# A nanobody interface with a tail assembly chaperone

An aspartate, one helical turn from a phenylalanine, stands out on the surface examined here. The target is a tail assembly chaperone from a Gammaproteobacteria bacterium, and the binder is a nanobody. All structures and binding outcomes are computed, and none comes from an assay.

Target sequence: MTKEEIPIIRIEVPAEFGDAYDGAEGRQWVERRQRISGKLLVELKGLDAKITDEDAFKIISKNLAEVILDWNLEGDKGALPKPRGNPKAFQALFDSDYRLMDWVASLPFFSMARLLEQIQEKN

Starting nanobody: QVQLQESGGGLVEAGGSLRLSCLGSGLLFSLYSMGWFRQAPGKEREFVASISRNGGTTNYADSVKGRFTISRDNAKNTVYLQMSSLKPEDTAVYYCAGEGLFKTKVWGQGTQVTVSS

Numbering is sequential along each chain and follows no antibody scheme.

## CDR1 and CDR2

Trial 1 swaps in S30N+N54D, and the nanobody ends up a stronger predicted binder than the starting design, which has no reliable placement on the target. Binder Asn30 now hydrogen-bonds to the backbone of target Lys45 and Leu47, while binder Asp54 only grazes target Ala49. The longer amide may reach backbone that serine cannot, although neither mutation is tested alone. Both carry forward into the running best.

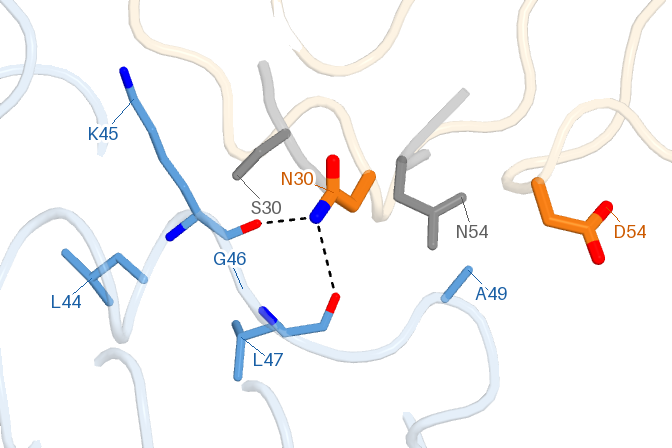
S30N+N54D near target Lys45, Leu47 and Ala49, with old side chains gray, new ones orange and target residues blue. Only one of the repeated predictions is pictured each time, with dashes for its possible hydrogen bonds; the text goes by what most predictions agree on, which may be fewer bonds.

In trial 2, the L28W+R53Y variant loses heavily to the running best on predicted affinity. Binder Leu28 had nestled against target Leu44, Ile60 and Phe109, and binder Arg53 had touched target Ala49 and formed a salt bridge with target Asp53. The variant has no dependable pose. Tryptophan may be too bulky, and tyrosine cannot supply the positive charge.

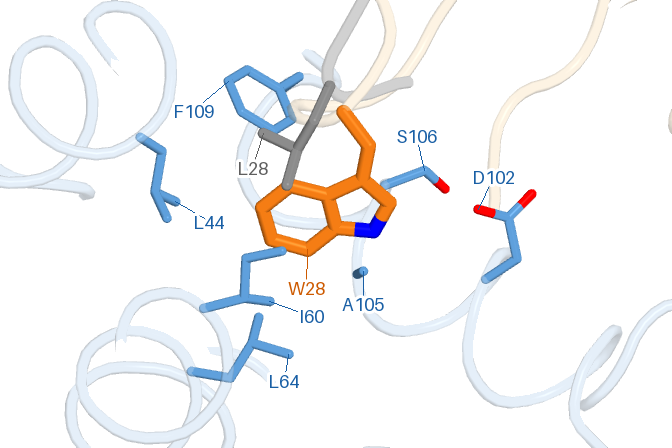
L28W laid onto the earlier pose, near target Leu44, Ile60 and Phe109.

With G26Q+L28F in trial 3, predicted binding is essentially unaffected. Binder Phe28 keeps target Leu44 and Ile60 and trades Phe109 for Leu47, while binder Gln26 loses glycine's faint contacts. Elsewhere, binder Leu27 gains target Ser106 and binder Leu101 leaves target Phe57. The patch seems to accept another hydrophobic side chain, but neither mutation is kept.

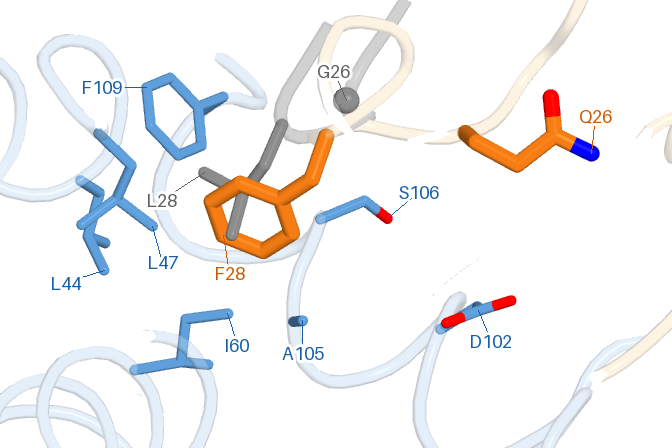
G26Q+L28F near target Leu44, Leu47, Ile60 and Phe109.

## CDR3 and the hydrophobic surface it shares with CDR1

In trial 4, L101I+T104A is predicted to make the nanobody more potent at binding. Binder Ile101 retains target Asp53 and Ala56 but loses Phe57, and binder position 104 shifts from target Tyr98 to Asp102. Binder Phe102 gives up its packing and backbone hydrogen bond with target Asp53 and gains Ile60 and Met101. Target Ala49 now meets binder Asn30 instead of Arg53. The pair may seat the Phe102 ring in more hydrophobic surroundings, and both mutations carry forward.

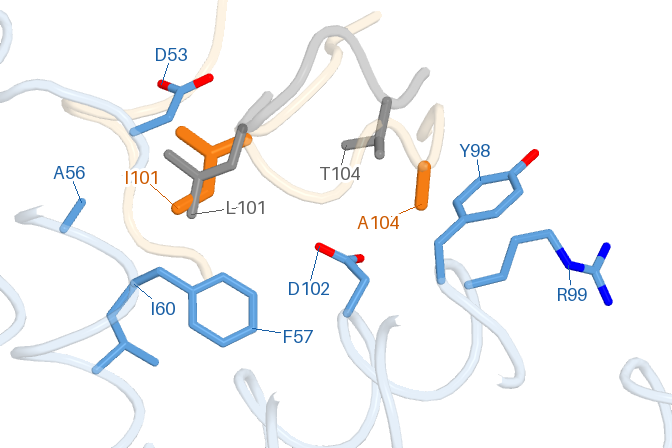
L101I+T104A near target Asp53, Ala56, Tyr98 and Asp102.

Trial 5 swaps in L28K, and the nanobody ends up a far weaker predicted binder. Leucine's contacts with target Leu44, Ile60 and Phe109 give way to an uncertain placement, probably because burying a charge among these nonpolar residues is costly.

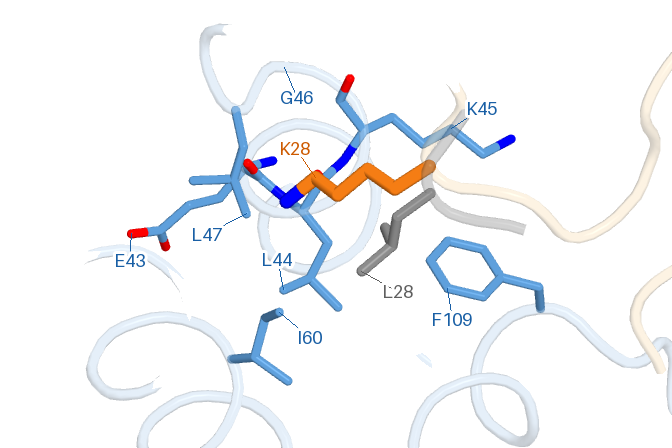
L28K laid onto the earlier pose, near target Leu44, Ile60 and Phe109.

In trial 6, the F102A variant loses on computed affinity by a wide margin. Binder Phe102 had lain among target Phe57, Ile60, Phe94, Met101, Asp102 and Ala105, and no convincing pose survives its removal. A methyl group presumably leaves this largely hydrophobic pocket unfilled.

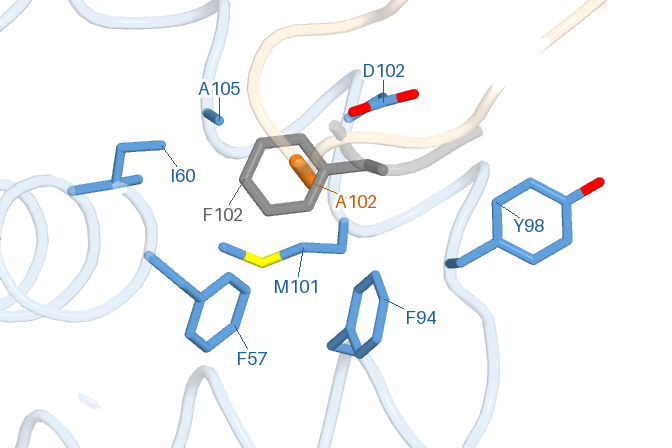
F102A near target Phe57, Phe94 and Met101.

With L31F in trial 7, modelled binding suffers severely. Binder Leu31 had rested against target Leu47, and the variant cannot be placed reliably. Both side chains are hydrophobic, so the size or shape of the ring is the likely problem.

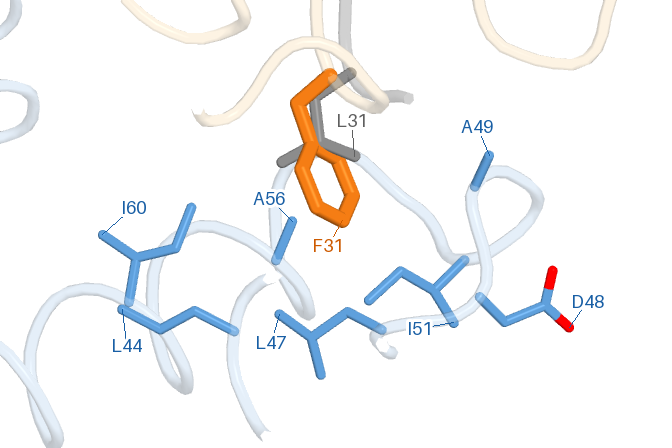
L31F near target Leu47, Ile51 and Ala56.

In trial 8, I101H+A104V is expected to make binding much less potent. Binder Ile101 had contacted target Asp53 and Ala56, and binder Ala104 had contacted target Asp102; now the pose is unresolved. A polar ring may fit poorly at the first position, or valine may crowd the second, although similarly sized threonine was accommodated there earlier.

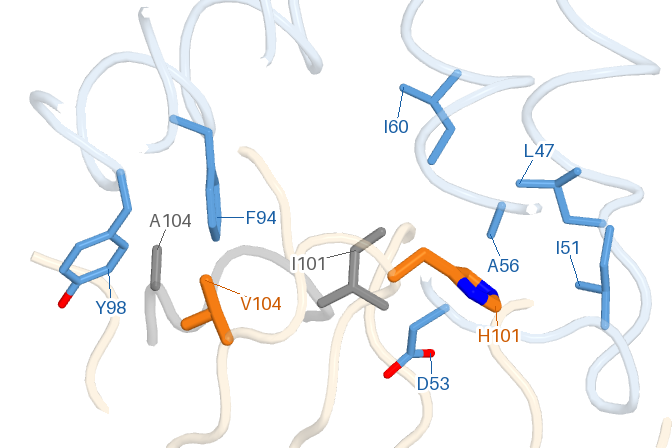
I101H+A104V near target Asp53, Ala56 and Tyr98.

Trial 9 swaps in Y32F+F102W, and the nanobody ends up a weaker predicted binder. Without its hydroxyl, binder residue 32 loses the hydrogen bond to target Asp102 and merely brushes it. Binder Trp102 reaches the same residues as phenylalanine. The missing bond is a plausible cause, but strain from the larger ring is not excluded.

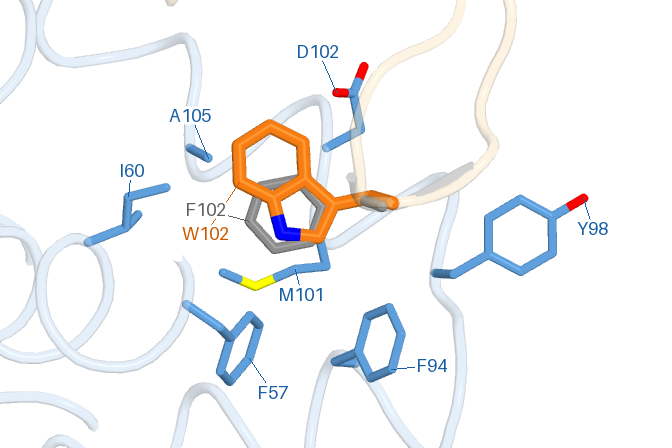
F102W near target Phe57, Phe94, Met101 and Asp102.

In trial 10, the K105I variant wins on predicted affinity against the running best, which still dates from trial 4. Neither side chain at binder position 105 touches the target steadily, so direct contacts do not explain the gain. Binder Leu28 adds target Lys45 and binder Ile101 adds target Phe57, suggesting a small adjustment of the loops. The mutation is kept.

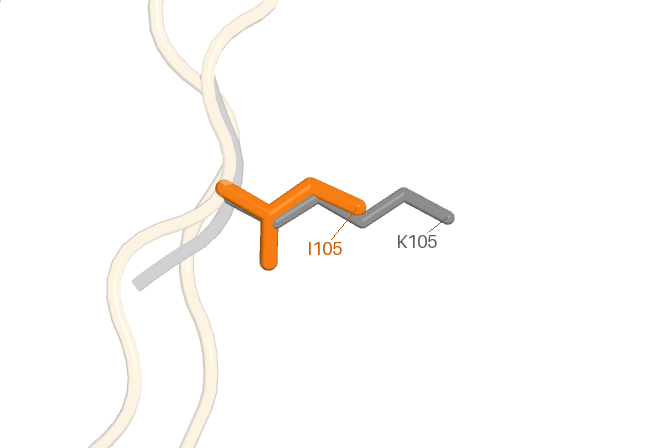
K105I, with no target residue close enough to be drawn.

## The aromatic pocket and the polar rim

With G26D+F102Y in trial 11, predicted binding improves. Where glycine only skimmed the surface, binder Asp26 lies against target Phe109 and Phe110 and forms a salt bridge with target Arg114. Binder Tyr102 keeps the pocket contacts except target Ile60. New hydrogen bonds join binder Gln3 to target Ser106 and binder Arg53 to the backbone of target Ala49. The charge pair is an attractive explanation, but its effect is not isolated. Both mutations carry forward.

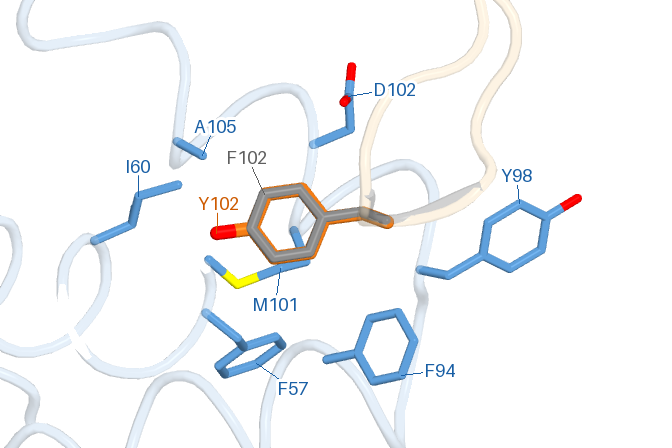
F102Y near target Phe57, Phe94, Met101 and Asp102.

In trial 12, N30D+Y102T is predicted to leave the nanobody far less potent at binding. Binder Asn30 had bonded to the backbone of target Leu47 and touched Ala49, while binder Tyr102 filled the pocket. No trustworthy pose remains. Threonine, like alanine, is probably too small, and aspartate cannot donate a hydrogen bond as asparagine can.

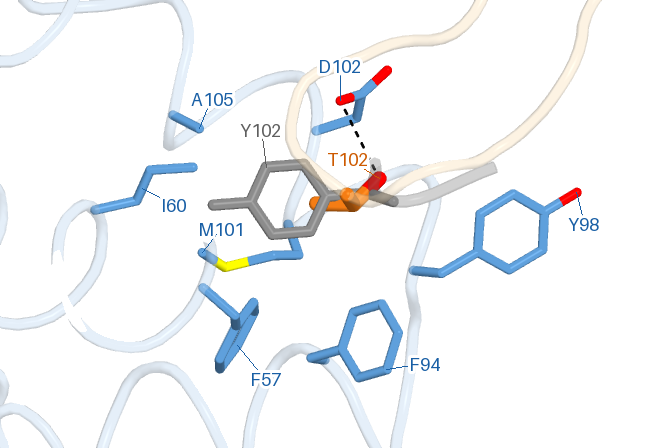
Y102T near target Phe57, Phe94 and Met101.

Trial 13 swaps in R53L, and the nanobody ends up a much weaker binder in the prediction. Binder Arg53 had formed a salt bridge with target Asp53 and hydrogen bonds to the backbone of target Ala49 and Ile51. Leucine's side chain can make neither kind of bond, which likely explains why the variant finds no settled position.

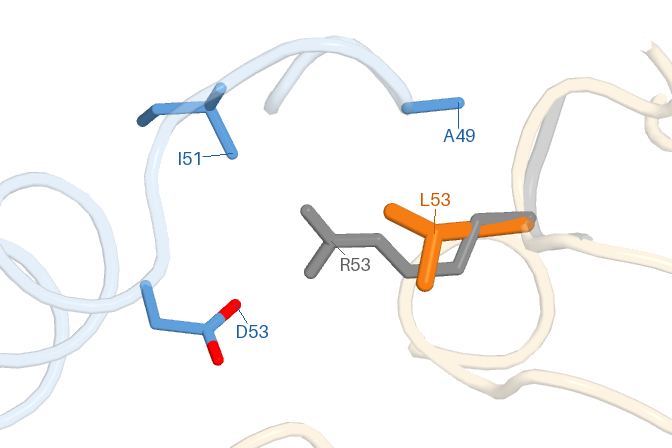
R53L laid onto the earlier pose, near target Ala49, Ile51 and Asp53.

## The helix at target Ala56 and the surrounding contacts

In trial 14, the D54P+I101F variant loses heavily on modelled affinity. Binder Asp54 had leaned on target Lys50, and binder Ile101 on target Asp53, Ala56 and Phe57; the variant lacks a clear binding mode. Proline may distort CDR2, or phenylalanine may be too large to lie against the helix.

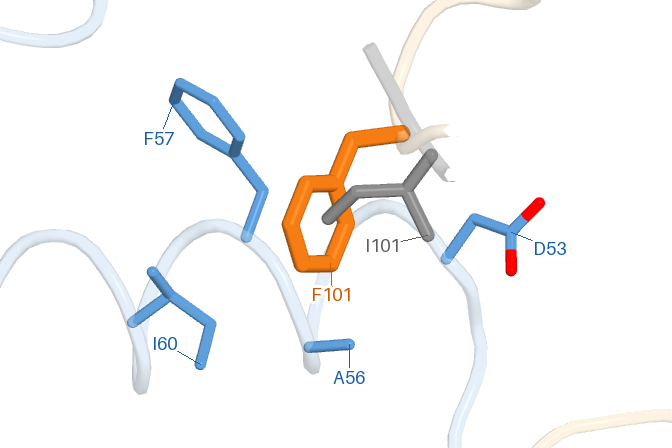
I101F near target Asp53, Ala56 and Phe57.

With D26G+I101L in trial 15, computed binding suffers greatly. Binder Leu101 meets the same residues as isoleucine, whereas binder Gly26 loses the salt bridge to target Arg114 and the packing against Phe109 and Phe110. Binder Gln3, Leu28 and Arg53 also lose their links to target Ser106, Lys45 and Ala49, respectively. The contacts point toward position 26, though either reversion could contribute.

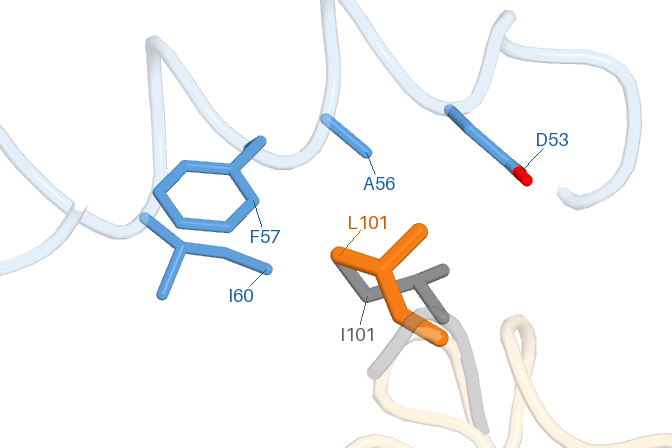
I101L near target Asp53, Ala56 and Phe57.

In trial 16, N30E+I101N is expected to render binding far less potent, and the pose becomes uncertain. Glutamate is longer than binder Asn30 and lacks the amide that may secure the backbone of target Leu47. Asparagine at binder position 101 puts a polar group where isoleucine met target Ala56 and Phe57. Either change could be responsible.

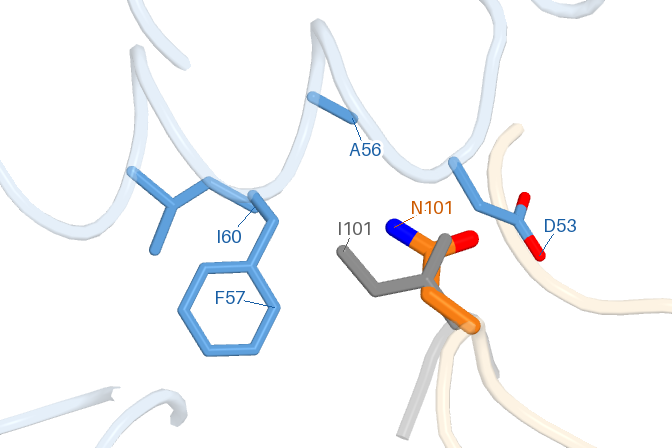
I101N laid onto the earlier pose, near target Asp53, Ala56 and Phe57.

In trial 17, the D26V+L31F variant falls far behind the running best on predicted affinity and has no reliable placement. Valine cannot replace the salt bridge from binder Asp26 to target Arg114. L31F, beside target Leu47, was already damaging alone, so the separate cost of valine is unknown.

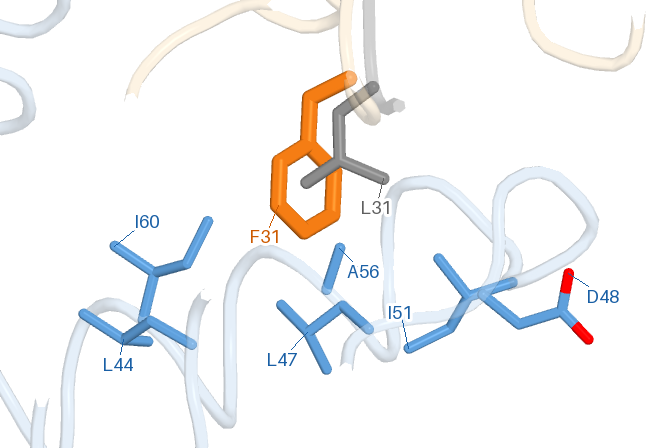
L31F laid onto the earlier pose, near target Leu47, Ile51 and Ala56.

## The whole interface

The overall best is the design from trial 11, which carries G26D+S30N+N54D+L101I+F102Y+T104A+K105I. It is predicted to bind far better than the start, with a confidently modelled interface.

Final nanobody: QVQLQESGGGLVEAGGSLRLSCLGSDLLFNLYSMGWFRQAPGKEREFVASISRDGGTTNYADSVKGRFTISRDNAKNTVYLQMSSLKPEDTAVYYCAGEGIYKAIVWGQGTQVTVSS

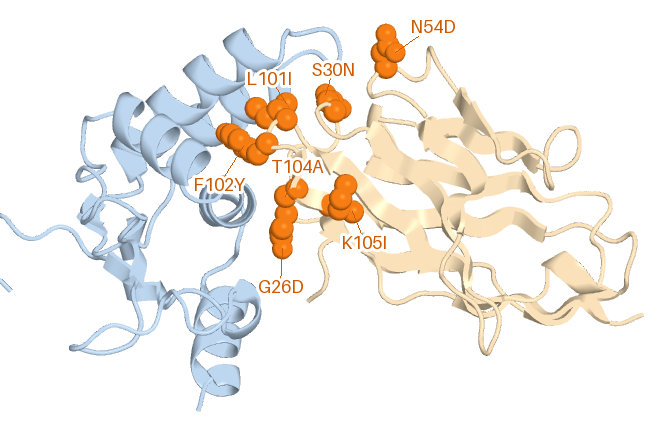
The final complex, with the target pale blue, the binder pale orange and side chains that differ from the start as orange spheres.

The predictions favor a closely fitted hydrophobic center. Binder position 102 suits phenylalanine or tyrosine in the pocket lined by target Phe57, Phe94 and Met101. Binder position 28 suits leucine, or perhaps phenylalanine, against target Leu44 and Ile60. Binder Leu31, Ile101 and a small Ala104 complete the packing, and Ile105 appears to help indirectly.

Around this center, they favor matched polar partners: binder Arg53 and Lys103 with target Asp53, binder Asp26 with target Arg114, binder Tyr32 with target Asp102, and binder Asn30 with the backbone of target Leu47.

The clearest binder changes to avoid, each predicted to be costly alone, are lysine at 28, phenylalanine at 31, leucine at 53 and alanine at 102. Paired mutations also argue, less directly, against aromatic or polar side chains at 101, acidic ones at 30, and removal of the charge at 26 or the hydroxyl at 32.